The target is a winged helix DNA-binding domain-containing protein from Streptosporangiaceae.

Target sequence: MSGSVAHPRMGIDAVIHPPIRFSVIAILSRHRNFEFGKMCDAVGISAAVLSKHMTSLEAAGYIQVQKGYVGRRPRTWLSITAPGADAFERHTAALLAISRGPS

Starting minibinder sequence: MTVEELLEEGASFETEEEAYKELRELSENADEIVSGWNKKDLEILLKAVLKTKDDKVFLFAAYFAGALAQRLIKNQ

Here is the predicted structure of the unmutated complex.
Amino acid sequence: MSGSVAHPRMGIDAVIHPPIRFSVIAILSRHRNFEFGKMCDAVGISAAVLSKHMTSLEAAGYIQVQKGYVGRRPRTWLSITAPGADAFERHTAALLAISRGPS
Amino acid sequence: MTVEELLEEGASFETEEEAYKELRELSENADEIVSGWNKKDLEILLKAVLKTKDDKVFLFAAYFAGALAQRLIKNQ
Repeated sequence: MSGSVAHPRMGIDAVIHPPIRFSVIAILSRHRNFEFGKMCDAVGISAAVLSKHMTSLEAAGYIQVQKGYVGRRPRTWLSITAPGADAFERHTAALLAISRGPS
Repeated sequence: MTVEELLEEGASFETEEEAYKELRELSENADEIVSGWNKKDLEILLKAVLKTKDDKVFLFAAYFAGALAQRLIKNQ
């Protein structure tokens, strides 16, 4: 990837800029294998709402969804991908630059 | 409420479960809570996201950094 962007907004990722998706990817950048139900609790949303946001993140290639079982109960785990981690770092750097700039 | 008070509240919980419950209630009014905050507050939140070792503070900082960033960097 060549060239640099002088304006910090050019580094803003529309997939992870919405607050819920930012929170999800931030948590996954720190917690590599996070259970779906715990994520609903962590970001304060219903399973249906989280599932829609996960679809957006998965379509962008930023997360993986792993399905399995704990005992006989189905369970779903979320993890960040390498592209997702790179996107989160770039997005956060853009936000920091904006927070420190004059405008 | 200041951003410092928010992060102190996150740190005050004994368990992540208690912190999740409070965040859920605060998040219902996130737009109002962040409405008085500015770029310096966003910097504080983002630094907490990157540096804190307290998972409860991390959770609060990440959520409100996202909410504040959306407000401050609102596209047409």

None of the binders described here has been made or assayed, and all structures and effects on binding are predictions.

The first variant, R24→K/A67→K, improves predicted binding over the starting design. On binder helix 4, A67 only grazes target P19, whereas the longer lysine packs against it. On helix 2, K24 retains little of the arginine's contact with target G44, and elsewhere binder Q70 loses its hydrogen bond to target H17. The added packing may outweigh these losses, although the two mutations are not separated. This variant becomes the parent, the design on which further mutations are made and against which they are judged.

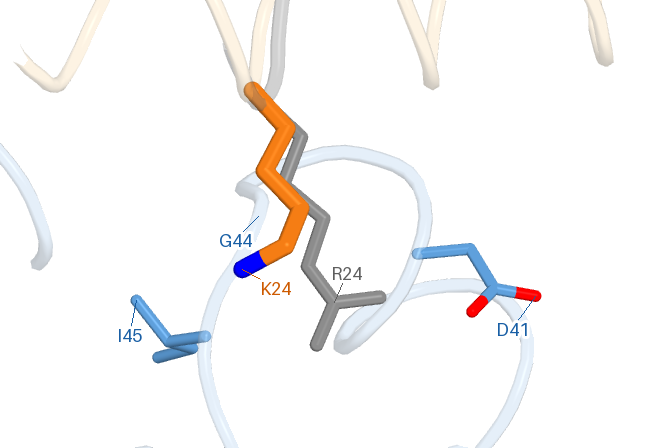
R24→K near target D41, G44 and I45, with the old side chain in gray, the new one in orange and target residues in blue. Throughout, dashed lines are the polar contacts of just the one model drawn; the text follows the consensus of the predictions, so the two can differ.

E43→W/L46→H, both on helix 3, is predicted to be severely damaging. In the parent, E43 forms a salt bridge with target R100, and L46 lies against target L95 and L96. The variant cannot be placed reliably on the target, so its contacts are unknown. Removing the charge pair and bringing a polar ring to a hydrophobic patch are both plausible causes.

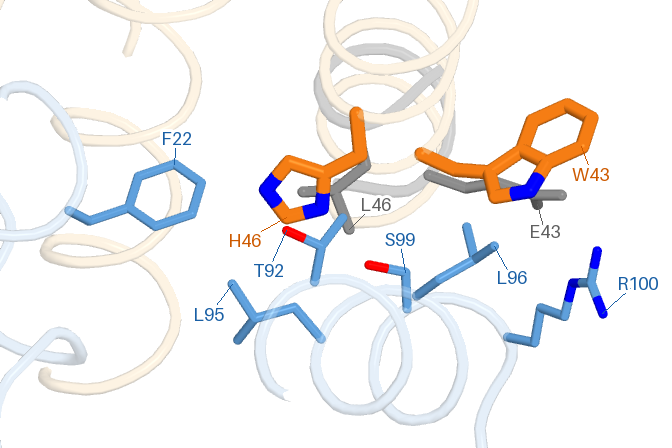
E43→W/L46→H with target L95, L96, R100 and their neighbours.

F58→W, on helix 4, comes out far behind in the prediction. Both rings rest on target A26, I27 and R30, and binder Q70 even regains its hydrogen bond to target H17. The contacts do not explain the loss, though the larger indole may fit this site poorly.

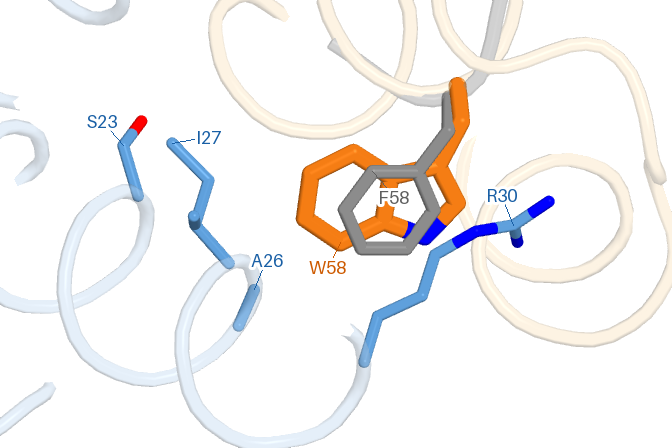
F58→W beside target S23, A26, I27 and R30.

With A69→L, also on helix 4, predicted binding is greatly reduced. The alanine's methyl group sits against target L95, and the leucine variant yields no dependable model of the complex. The helices probably approach too closely here to admit a larger side chain.

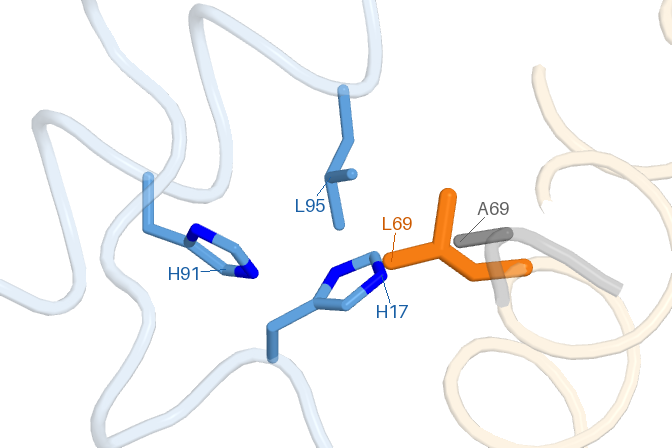
A69→L with target H17, H91 and L95.

K67→Q/I73→V leaves predicted binding essentially unchanged. Glutamine covers target P19 as lysine does, suggesting that a positive charge is not essential there. Near the end of helix 4, valine gives up the isoleucine's contact with target R9 but keeps the packing against H17 and I98 and the backbone hydrogen bond to H17. The parent is retained.

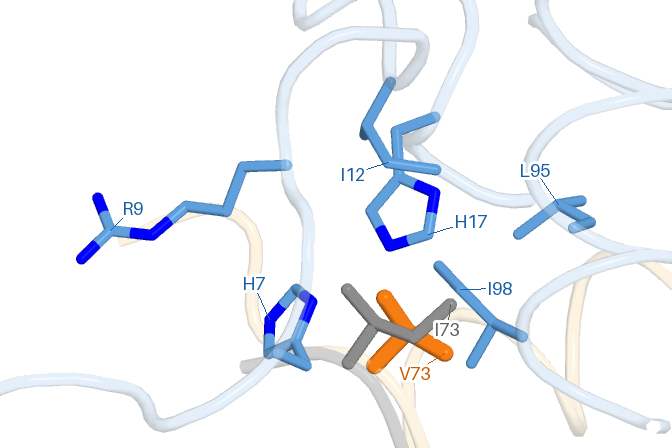
I73→V among target R9, I12, H17 and I98.

L72→I gives a better predicted binder. The leucine, on helix 4, has no consistent contact with the target, and the isoleucine just reaches target I98. So light a touch hardly explains the gain, which may instead reflect how the branched side chain settles among its neighbours. The mutation is carried forward.

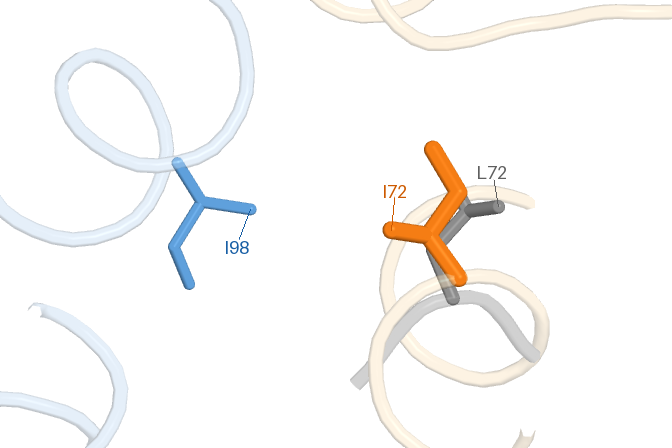
L72→I beside target I98.

A69→V falls far behind this new parent in the prediction. Valine still meets target L95, but binder I73, a helical turn away, loses its contact with target I12. Taken with the leucine result, this suggests that even modest bulk at position 69 disturbs the seating of helix 4.

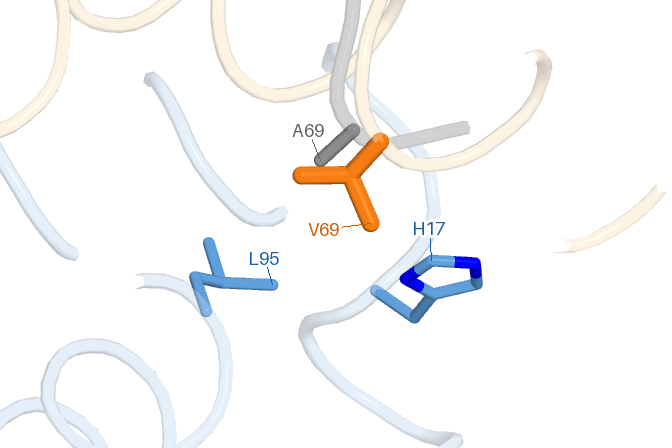
A69→V with target H17 and L95.

K47→E, on helix 3, is predicted to be tolerated, with no clear gain. The lysine places a positive charge near target R100, and glutamate turns that repulsion into a salt bridge, while binder K24 settles against target G44. The new charge pair may be too exposed to water to add much. It is not carried forward.

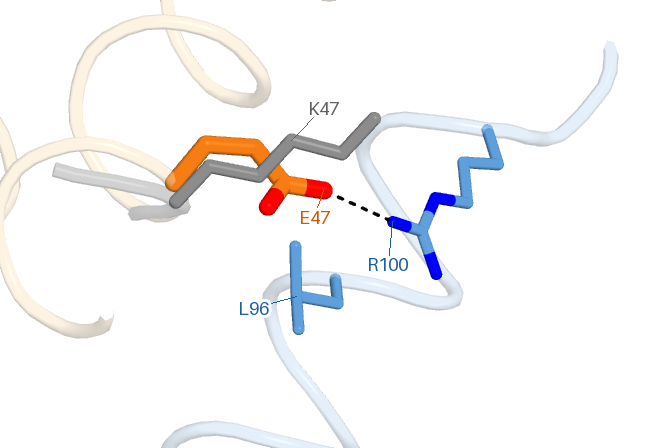
K47→E near target L96 and R100.

Y20→I/K39→R is a much poorer predicted binder. On helix 2, isoleucine preserves the tyrosine's contacts with target D41 and A42 and adds K38. On helix 3, arginine stays against target S99 but lacks the lysine's hydrogen bond to the backbone of target P102. Either that missing bond or the loss of the broad aromatic ring could be responsible.

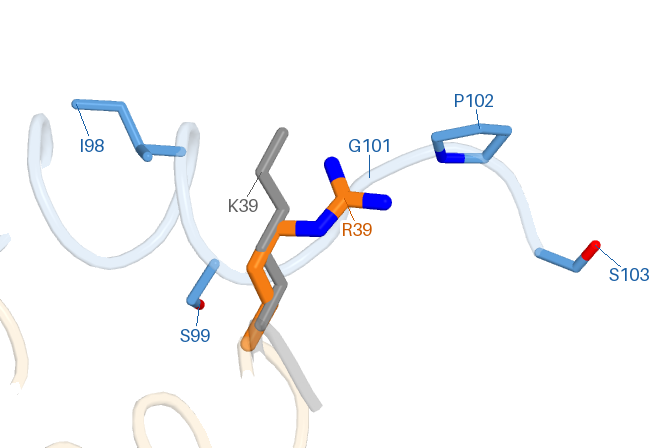
K39→R alongside target I98, S99, P102 and S103.

Predicted binding is about the same with E43→D/A65→S. The shorter aspartate keeps the salt bridge to target R100 and adds a hydrogen bond to S99, while binder K39 gains contact with target I98. On helix 4, serine skims target F22 just as alanine does. Either acid appears to serve at position 43, and the parent stands.

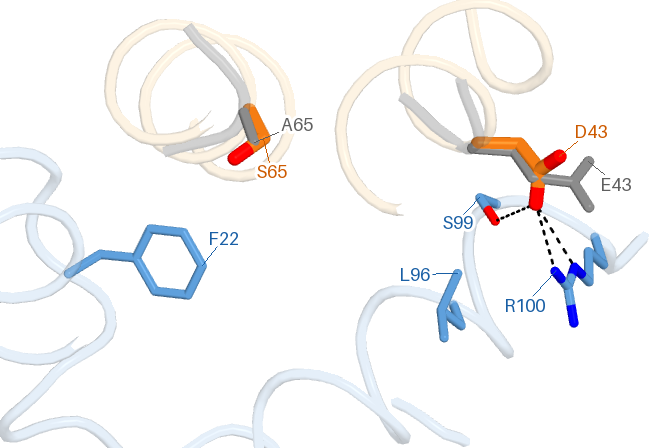
E43→D/A65→S with target F22, L96, S99 and R100.

D54→Y/Q70→L comes out behind in the prediction. Position 54, in the loop before helix 4, makes only glancing contact with target R30 as either residue. Leucine at 70 keeps the glutamine's packing against target P19 and extends it to H17. The contacts offer no clear reason for the decline, though both sites may prefer polar side chains.

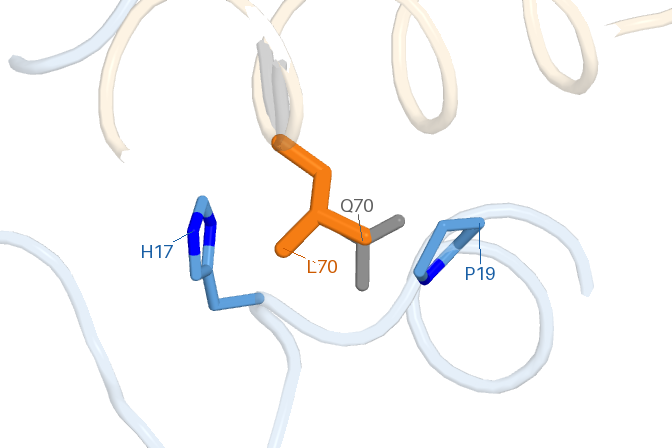
Q70→L beside target H17 and P19.

Y20→I/Q70→I sharply reduces predicted binding. I20 again adds target K38 to its contacts, and I70 adds target H17. Binder E16 also gains a hydrogen bond to target H31, and binder K24 a salt bridge to target D41, so added contacts need not mean a better design. Both variants containing Y20→I fare very badly, which implicates the loss of tyrosine without isolating it.

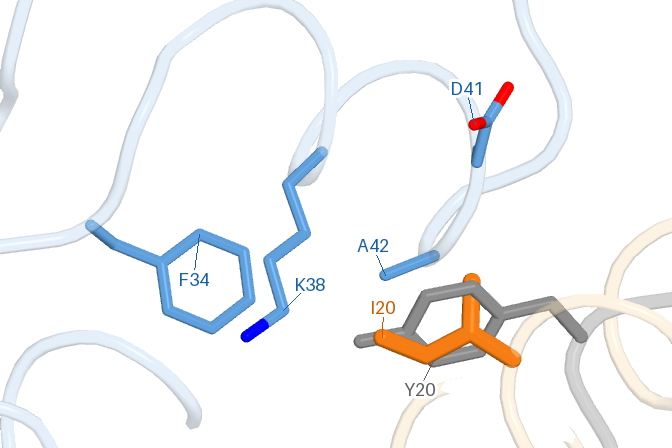
Y20→I among target F34, K38, D41 and A42.

The pair K39→R/K67→A is predicted to be damaging. Arginine once more forfeits the hydrogen bond to the backbone of target P102, and the return to alanine removes most of position 67's contact with target P19. New packing of binder Y63 on P19 and binder K24 on target G44 apparently does not compensate. Either mutation could account for the result.

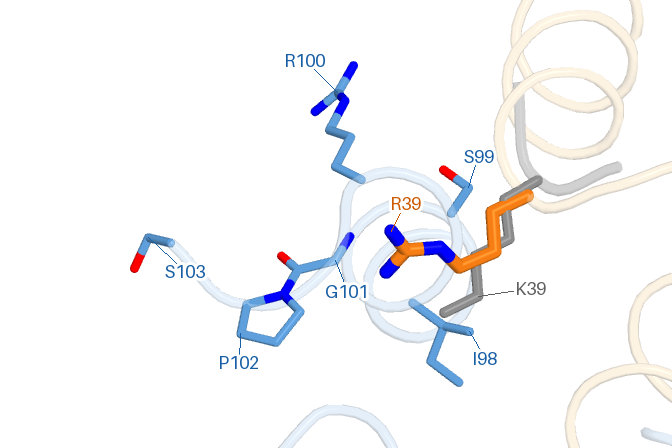
K39→R beside the target segment from I98 to S103.

K24→H/S27→M, both on helix 2, comes out ahead in the prediction. Where lysine only brushes target G44, histidine packs against V43 and G44 and hydrogen-bonds to the target backbone at D41, A42 and G44. Methionine lightly touches target I20 and V43, whereas serine has no lasting contact. Elsewhere, binder K39 and Y63 gain packing on target I98 and P19, respectively, while binder Y20 and I73 lose it on target D41 and H17. The compact, polar imidazole seems well suited to the backbone exposed at the end of a target helix, although methionine may share the credit. Both mutations enter the parent.

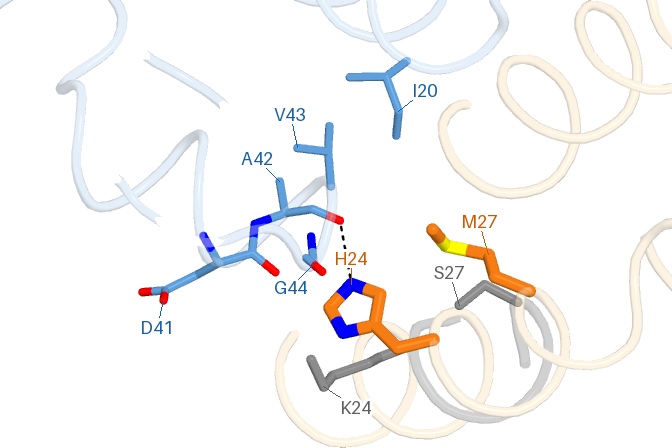
K24→H/S27→M with target I20 and D41 to G44.

A62→T/I72→P, both on helix 4, makes a far poorer predicted binder. Threonine presses against target F22 and S23, which alanine scarcely reaches, and proline loses the light contact with target I98. Binder Q70 gains hydrogen bonding to target H17, but binder K53 loses its backbone hydrogen bond to target R30, and binder I73 leaves target R9. Proline probably distorts the helix, and crowding at position 62 may contribute.

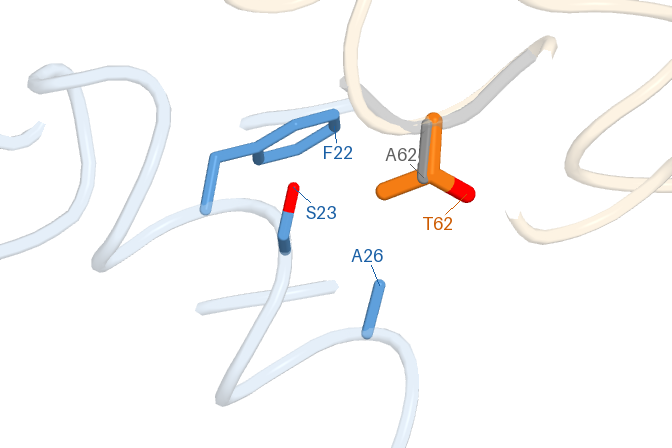
A62→T against target F22, S23 and A26.

G66→W is predicted to be highly damaging. In the parent, this helix 4 glycine lies just within reach of target H17, P19 and F22, but with tryptophan no trustworthy arrangement of the complex emerges. The indole probably has no room where the two proteins come so close.

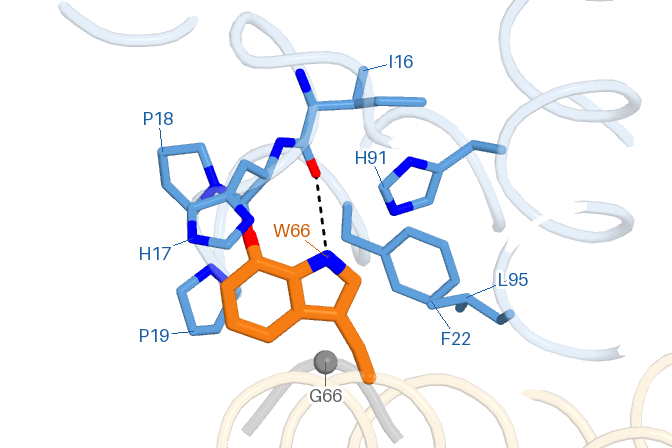
G66→W amid target H17, P19, F22 and L95.

With L46→M/Q70→N, predicted binding is reduced. Methionine keeps the leucine's contacts with target L95 and L96 and also reaches F22 and T92. Asparagine trades packing on target P19 for a hydrogen bond to H17, while binder K67 loses contact with P19 and binder I73 with target R9. Looser packing along helix 4 may be the cause, but the two mutations cannot be judged separately.

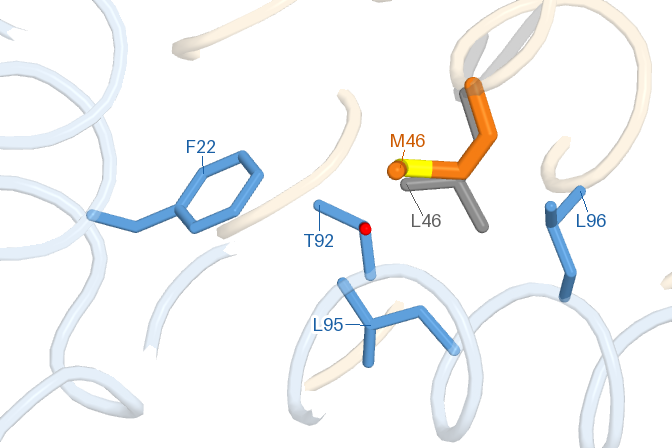
L46→M with target F22, T92, L95 and L96.

The best design of the series carries R24→H/S27→M/A67→K/L72→I relative to the start. It is a far better predicted binder than the starting design, and its interface is modelled with confidence.

Final sequence: MTVEELLEEGASFETEEEAYKELHELMENADEIVSGWNKKDLEILLKAVLKTKDDKVFLFAAYFAGKLAQRIIKNQ

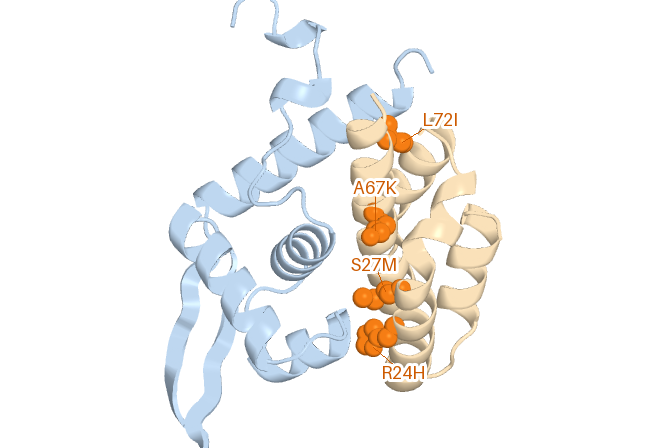
The final complex, with the target in pale blue, the binder in pale orange and the side chains that differ from the start as orange spheres.

Against this target, the predictions favor a closely fitted hydrophobic centre. Binder F58 lies on target A26, I27 and R30, binder L46 and L50 cover target L95, L96 and T92, and binder I73 meets target R9, I12 and I98. Isoleucine is preferred to leucine at binder position 72. Along the same helix, G66 and A69 are best left small, while a long side chain at 67, lysine or apparently glutamine, reaches target P19.

Around this centre, the predictions favor binder H24, accompanied by M27, against the target backbone from D41 to G44, and an acid at binder position 43 facing target R100. Binder D55 and the preceding loop backbone engage target R30, although D55 itself is never varied. Binder Y20, K39 and Q70 appear worth keeping, on the evidence of paired mutations only. The changes to avoid are added bulk at binder positions 58, 66 and 69, the combination E43→W/L46→H and, probably, proline within helix 4. A further salt bridge to target R100 brings no clear predicted benefit.